Q: The target is a bacterial CBM6 domain-containing protein: MPILSDFVVIQGDVNRRVGDGAILWEKNFPTGGHNGQYGILMLMIKGLTVAQKDVDVKINNKSVGKIFRYEGANANHWFTQIINIGPNILKNNGTNELQIEAVDYVGGGSDHFDDFYLRDVVCFFSQST

The starting binder is a nanobody: QVQLQESGGGLVQPGGSLRLSCAASGFTVSDADMSWVRQAPGEGREWVSSINYKSGKTFYAKSVKGRFTIARDNVKNTLYLLMDSLKSDDTAVYYCAKVDPVEYSWIISWGQGTQVTVSS

The predicted pose of the binder on its target:
Amino acid sequence: MPILSDFVVIQGDVNRRVGDGAILWEKNFPTGGHNGQYGILMLMIKGLTVAQKDVDVKINNKSVGKIFRYEGANANHWFTQIINIGPNILKNNGTNELQIEAVDYVGGGSDHFDDFYLRDVVCFFSQST
Amino acid sequence: QVQLQESGGGLVQPGGSLRLSCAASGFTVSDADMSWVRQAPGEGREWVSSINYKSGKTFYAKSVKGRFTIARDNVKNTLYLLMDSLKSDDTAVYYCAKVDPVEYSWIISWGQGTQVTVSS
Repeated sequence: MPILSDFVVIQGDVNRRVGDGAILWEKNFPTGGHNGQYGILMLMIKGLTVAQKDVDVKINNKSVGKIFRYEGANANHWFTQIINIGPNILKNNGTNELQIEAVDYVGGGSDHFDDFYLRDVVCFFSQST
Repeated sequence: QVQLQESGGGLVQPGGSLRLSCAASGFTVSDADMSWVRQAPGEGREWVSSINYKSGKTFYAKSVKGRFTIARDNVKNTLYLLMDSLKSDDTAVYYCAKVDPVEYSWIISWGQGTQVTVSS
């Protein structure tokens, strides 16, 4: 039996920097006809390398997963990460709030958030038939 | 045009308090990431505190957490920094900043700054 689904683009191909000076990124996005089951958050990340821990991702004030750090020769490349969104997190019909907050880097002082960039942030969600 | 004007600096003794103000025009303070940044003589600029453009969540440098409070008044379109338990290391010019974290370009709008001097 086919399952209906839809998606919403939260951030297009324009980079958003998160870090020093702009520590918390918050973005509203709608869902409609969602059946309360799971969803998928897909996003592209660059430059998250020296943070003390992986970056928590919240939807509607609930942690849904993490953006993982990458240390290596290709740290300045874009890569896609996927976060599974558990049931009963996305609103069936309404506005959701995505929150991504920068983390201090290892040995950081007062202005040492690890800056990173994100783009192409998309939420996929299941719908009622 | 964006304009930021700081005030409220001065000379205080250690342990004292000050309230800095930043009057904003050309934008609404509740629509922007706003920060306080300070610069001691002969040093680079040091981030002090920020307030989030949407929720108003506040962030503090470790050196000031528990002593300083950032706040905004959307009616007066003004950003504040309440400074308590001031130390000599807090001596600096304090700047109000509007931060636009757009792709390939940091647009930071600065005020003129206000001097804070903490000495016995």

How does it sit?

A: All structures and outcomes here are computed from modelled interfaces, not measured. Numbering is sequential along each chain, not by an antibody scheme.

The binder's CDR2 lies against the target strand carrying Leu24 and Glu26, with salt bridges to target Glu97 and Glu101. CDR1 and CDR3 meet the target's Arg16 to Ala22 stretch, while framework Trp47 rests on target Ile23, Asp111 and Phe113.

Q: Binder Asn52, in CDR2, touches target Leu24 and hydrogen-bonds to its backbone. What does p.Asn52Ser do?

A: Predicted binding is improved, and this variant becomes the running best. Ser52 still touches Leu24 but now hydrogen-bonds to target Glu26. Its short hydroxyl side chain probably suits this spot better.

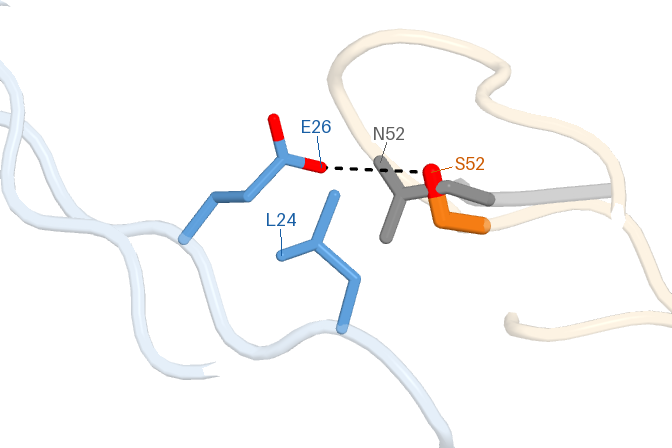
The p.Asn52Ser site with target Leu24 and Glu26, showing the old side chain in gray, the new in orange and target residues in blue. Dashes in these pictures mark polar contacts in a single prediction; only those that persist from model to model count as bonds in the text.

Q: In CDR3, Tyr104 rests on target Tyr117. What about p.Tyr104Ala?

A: It is predicted to be advantageous and is carried forward. Ala104 only grazes the target, but the backbone of binder Asp100 gains a hydrogen bond to target Arg17. Removing the ring may let the loop settle closer.

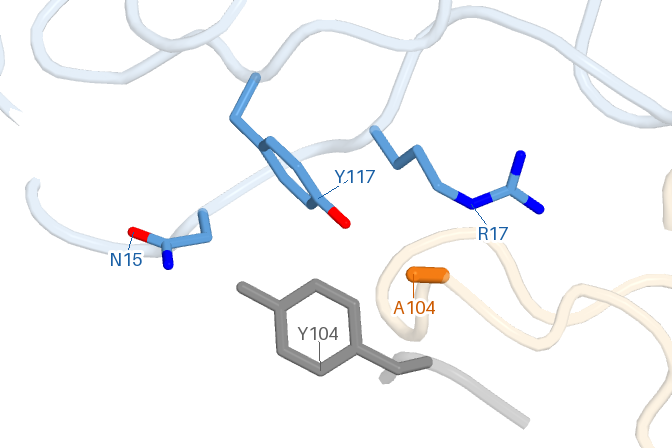
The p.Tyr104Ala site with target Asn15, Arg17 and Tyr117.

Q: CDR2's Lys54 touches target Glu26, hydrogen-bonds to Asn28 and forms a salt bridge with Glu97. How does p.Lys54Leu fare?

A: Predicted binding is greatly reduced. Leu54 lies along target Glu26, Lys27 and Asn28, with a backbone hydrogen bond to Glu26. The Glu97 bridge is gone, as is the one from binder Asp33 to target Arg16, which may explain the cost in this background.

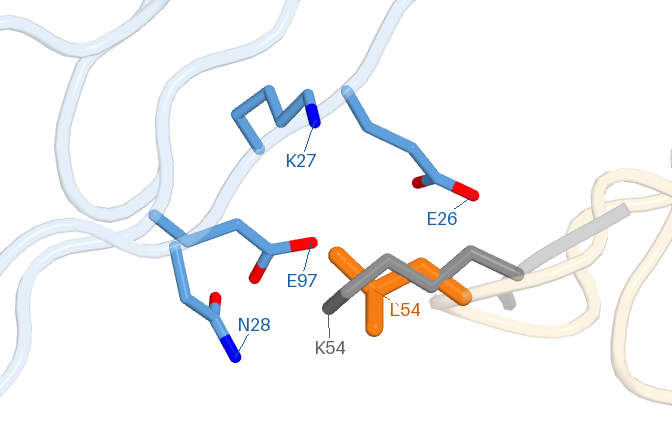
The p.Lys54Leu site with target Glu26, Lys27, Asn28 and Glu97.

Q: CDR3's Val99 sits against target Gly21 and Ala22. And p.Val99Leu?

A: It is predicted to be very damaging, and no reliable binding arrangement emerges. Leucine may be too long to fit against that target loop.

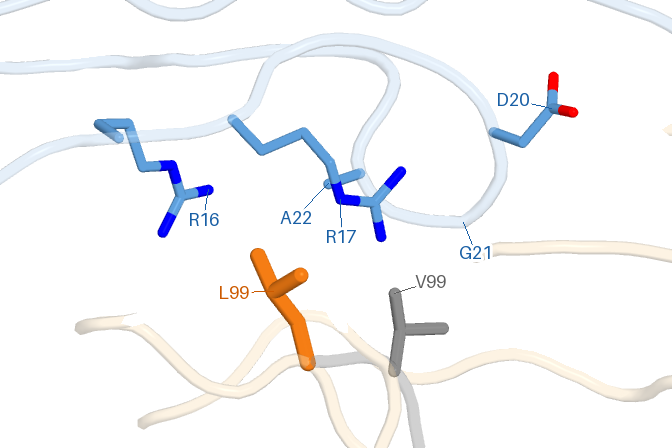
The p.Val99Leu site with target Asp20, Gly21 and Ala22.

Q: CDR1's Asp33 pairs with target Arg16 and touches Ala22, while CDR3's Trp106 lies on target Arg17, Asp20 and Gly21. What if p.Asp33Tyr and p.Trp106Tyr come with p.Lys54Leu, which again replaces target Glu97's partner?

A: Predicted binding is improved, and all three join the running best. Tyr33 keeps the Ala22 contact and hydrogen-bonds to target Ile23's backbone. Tyr106 bonds to the backbone of target Gly19 and Gly21, Leu54 rests on target Glu26 and Lys27, and binder Ser55 gains a bond to target Gln99. The tyrosines' hold on the loop may offset the lost salt bridges, but this variant alone cannot apportion credit.

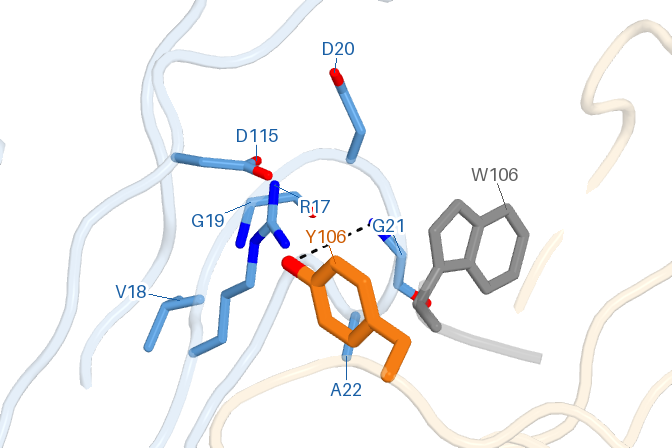
The p.Trp106Tyr site with target Arg17, Gly19, Gly21 and Ala22, the old binder overlaid on the new pose.

Q: With binder Tyr33 on target Ala22 and Ile23, what does the reversal p.Tyr33Asp do alone?

A: Predicted binding is sharply reduced. Asp33 recovers its bridge to target Arg16, but the Ile23 bond disappears, along with binder Tyr106's bonds to the target backbone. Tyr33 therefore matters here, perhaps by steadying the loop that both tyrosines hold.

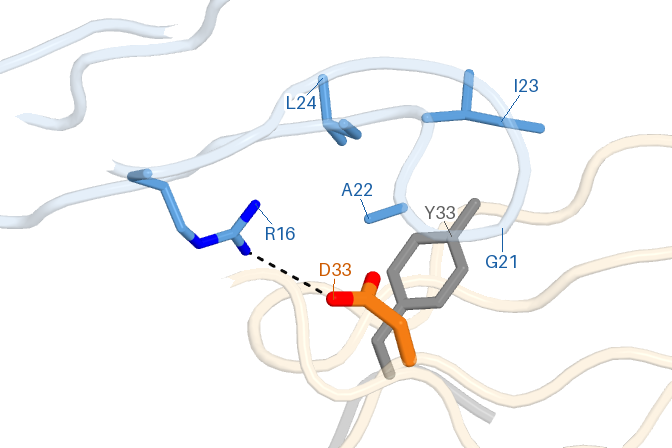
The p.Tyr33Asp site with target Arg16, Ala22 and Ile23.

Q: CDR3's Ser105 only brushes target Arg17. What follows from p.Ser105Gln?

A: It is predicted to be tolerated, and the running best keeps serine. Gln105 is just as peripheral, and binder Tyr106's added contacts with target Asp20 and Asp115 bring no clear benefit.

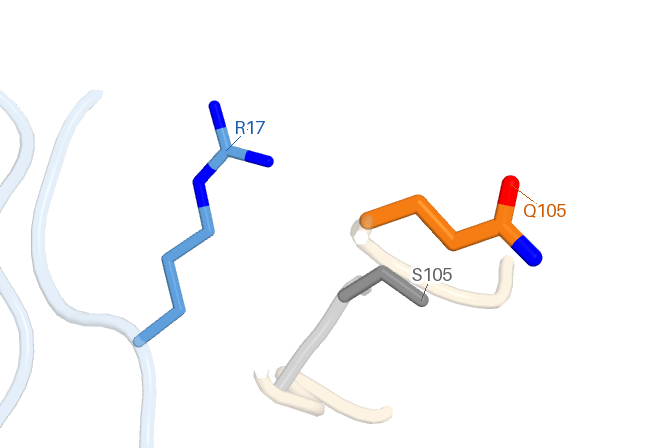
The p.Ser105Gln site with target Arg17.

Q: Binder Tyr33 meets target Ala22 and Ile23, and Leu54 meets target Glu26 and Lys27. CDR2's Lys57 touches target Leu24 and pairs with Glu101, close to the like-charged target Lys58. What about p.Tyr33Ile, p.Leu54Lys and p.Lys57Phe together?

A: The combination is predicted to be severely damaging, leaving the binder without a credible placement. Losing the ring at 33 or the Glu101 bridge could contribute, but the effects cannot be separated.

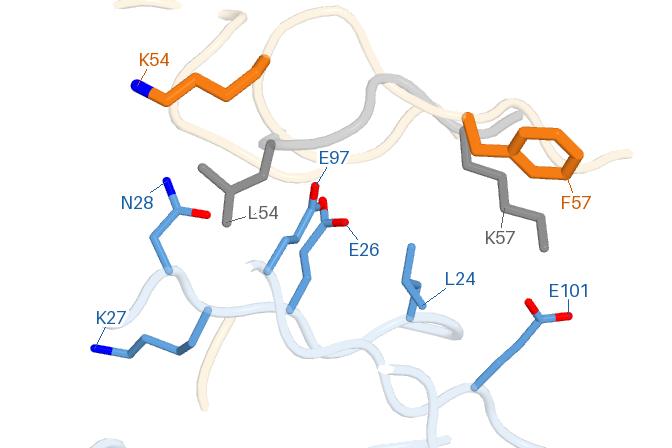
The p.Leu54Lys and p.Lys57Phe sites with target Leu24, Glu26, Glu97 and Glu101, the variant overlaid on the earlier pose.

Q: And p.Tyr33Val alone, at that same contact with target Ala22 and Ile23?

A: Predicted binding is greatly reduced. Val33 makes no consistent contact, and binder Tyr106 again loses its bonds to target Gly19 and Gly21. Valine seems too short to support this loop.

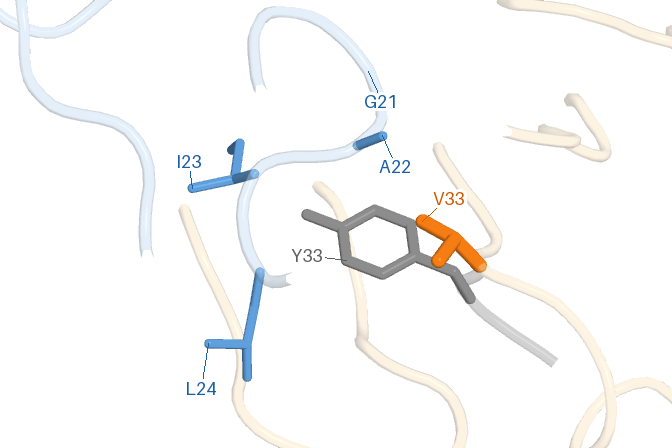
The p.Tyr33Val site with target Gly21 through Leu24.

Q: How does p.Tyr33Trp compare with tyrosine's hold on those target residues?

A: Predicted binding is essentially unchanged, so Tyr33 stays. Trp33 covers target Ala22, Ile23 and Leu24 and hydrogen-bonds to Gly21's backbone, while CDR3 gains backbone bonds to target Asn15 and Arg17. The position appears to want a large aromatic that can donate a hydrogen bond.

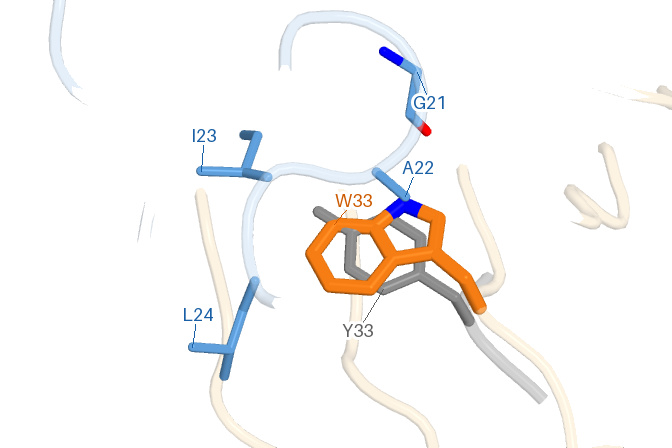
The p.Tyr33Trp site with target Gly21 through Leu24.

Q: In CDR2, Ser55 hydrogen-bonds to target Glu26 and Gln99, and Phe59 covers target Ile23, Leu24 and Glu101. The backbone of CDR3's Val102 bonds to target Arg16. What do p.Ser55Tyr, p.Phe59Asn and p.Val102Asp do together?

A: They are predicted to be highly damaging, with no trustworthy complex to inspect. Crowding at 55 or lost hydrophobic cover at 59 is plausible, though no single mutation can be blamed.

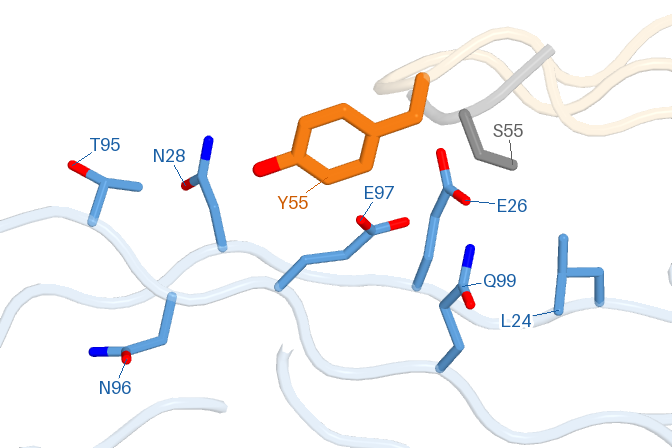
The p.Ser55Tyr site with target Glu26, Glu97 and Gln99.

Q: CDR2's Tyr53 touches and hydrogen-bonds to target Glu26. In CDR3, Pro101 grazes target Arg16, and Glu103 skims target Asn15 to Arg17. What about combining p.Tyr53Arg, p.Pro101Arg and p.Glu103Tyr?

A: Predicted binding is steeply reduced, and the binder's position becomes uncertain. Added positive charge near target Arg16 and Arg17, or a reshaped CDR3, might be responsible, but there are no contacts to confirm either.

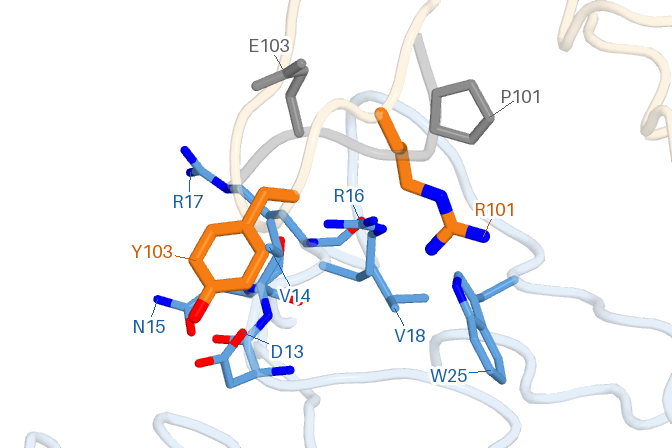
The p.Pro101Arg and p.Glu103Tyr sites with target Asn15, Arg16 and Arg17, the variant overlaid on the earlier pose.

Q: Binder Leu54 lies against target Glu26 and Lys27. What does p.Leu54Arg do?

A: It is predicted to be very damaging. Arg54 keeps the backbone bond to Glu26 but shifts onto target Asn28, without the Glu97 bridge that lysine makes. Binder Ser55 also loses its bond to target Gln99, and Tyr106 its bond to target Gly21. Positive charge alone is apparently not enough.

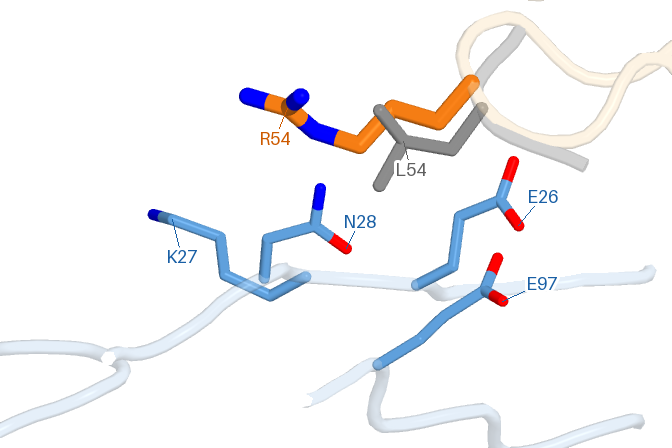
The p.Leu54Arg site with target Glu26, Lys27, Asn28 and Glu97.

Q: What about p.Tyr53Lys, where the binder's tyrosine leans on and bonds to target Glu26?

A: It is predicted to be tolerated, without displacing the running best. Lys53 retains only its backbone bond to Glu26, and CDR3 trades some contacts for others. The main chain may matter more here than the ring.

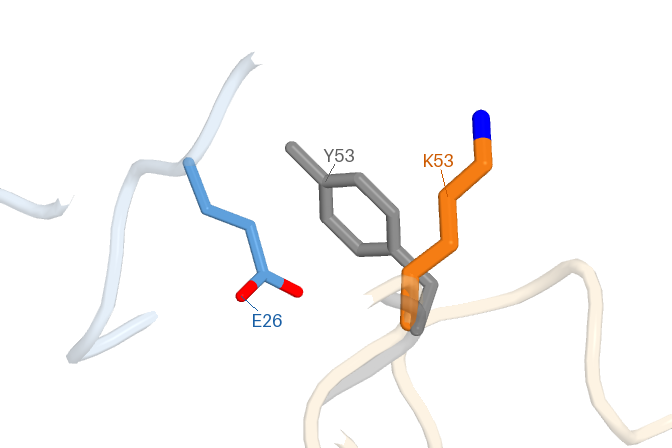
The p.Tyr53Lys site with target Glu26.

Q: Binder Ser52 touches target Leu24 and bonds to Glu26. How does p.Ser52His fare?

A: Predicted binding is drastically reduced, with no dependable docking arrangement. The ring probably needs more room than this site offers.

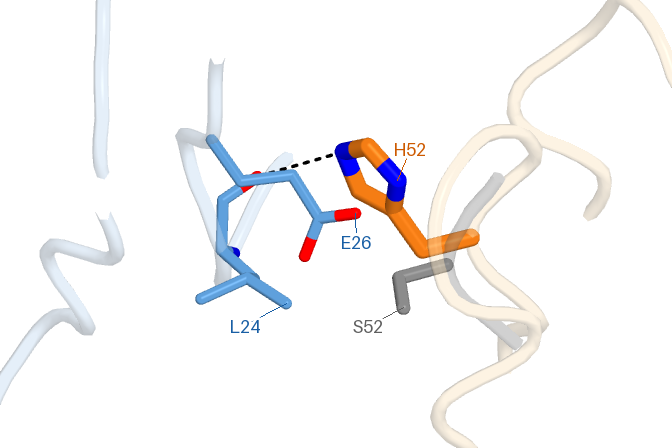
The p.Ser52His site with target Leu24 and Glu26.

Q: And p.Ser52Pro, beside the same target residues?

A: It is predicted to be damaging, though less so than histidine. Pro52 still touches target Leu24 but has no hydroxyl for Glu26, and binder Tyr53 loses part of its hold on that glutamate. Compactness alone seems insufficient.

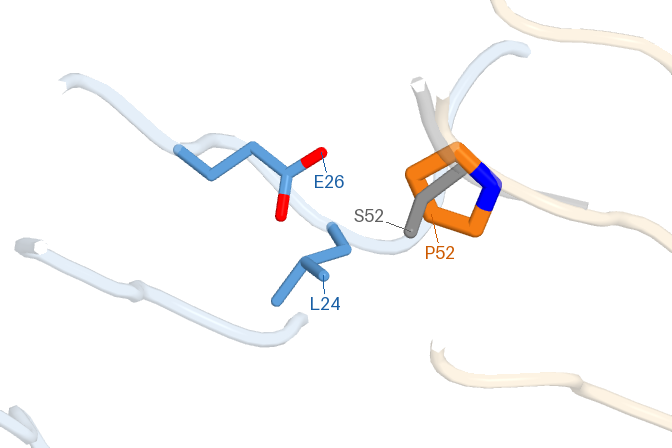
The p.Ser52Pro site with target Leu24 and Glu26.

Q: Besides touching target Glu26 and Lys27, binder Leu54 bonds to Glu26 through its backbone. What does p.Leu54Pro do?

A: Predicted binding is greatly reduced. Pro54 touches Glu26 without that bond, and binder Tyr53's contacts again diminish. Proline's lack of a backbone NH is the likely cause.

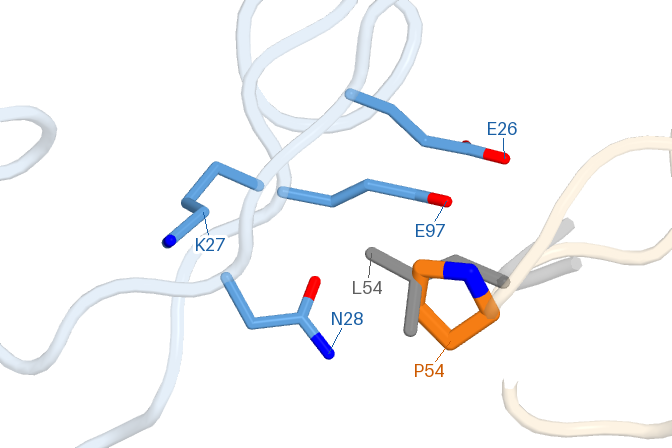
The p.Leu54Pro site with target Glu26, Lys27, Asn28 and Glu97.

Q: Which design is best overall?

A: The one carrying p.Asp33Tyr, p.Asn52Ser, p.Lys54Leu, p.Tyr104Ala and p.Trp106Tyr. Its predicted binding is greatly improved over the start, and its interface is confidently modelled. Its sequence is: QVQLQESGGGLVQPGGSLRLSCAASGFTVSDAYMSWVRQAPGEGREWVSSISYLSGKTFYAKSVKGRFTIARDNVKNTLYLLMDSLKSDDTAVYYCAKVDPVEASYIISWGQGTQVTVSS

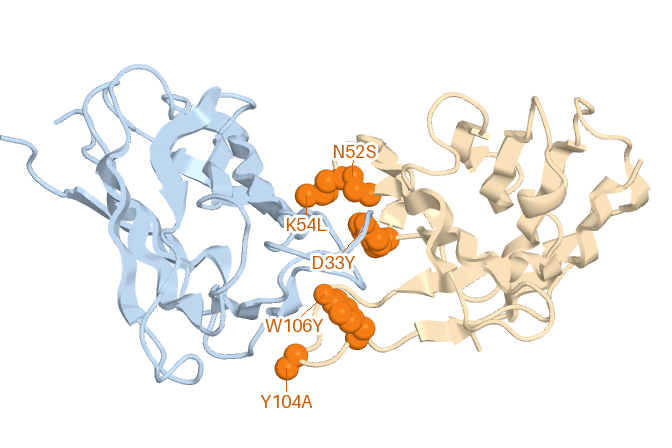
The whole final complex, with the target pale blue, the binder pale orange and side chains that differ from the start as orange spheres.

Q: What does this target want from a binder?

A: The predictions favor hydrogen-bonding aromatics against the target's Gly19 to Ile23 loop: tyrosine or tryptophan at binder position 33, alongside Tyr106, whose contribution is not isolated. Around target Glu26, they favor a small hydroxyl at binder position 52 and backbone hydrogen bonds from 53 to 55. Alanine is preferred to tyrosine at 104, and Leu54 is supported only together with Tyr33 and Tyr106. The best model also keeps binder Trp47 and Phe59 on target Ile23, and binder Lys57 paired with target Glu101.

Binder positions 53 and 105 allow some variation. The predictions argue against aspartate or valine at 33, histidine at 52, proline at 52 or 54, arginine at 54 and leucine at 99.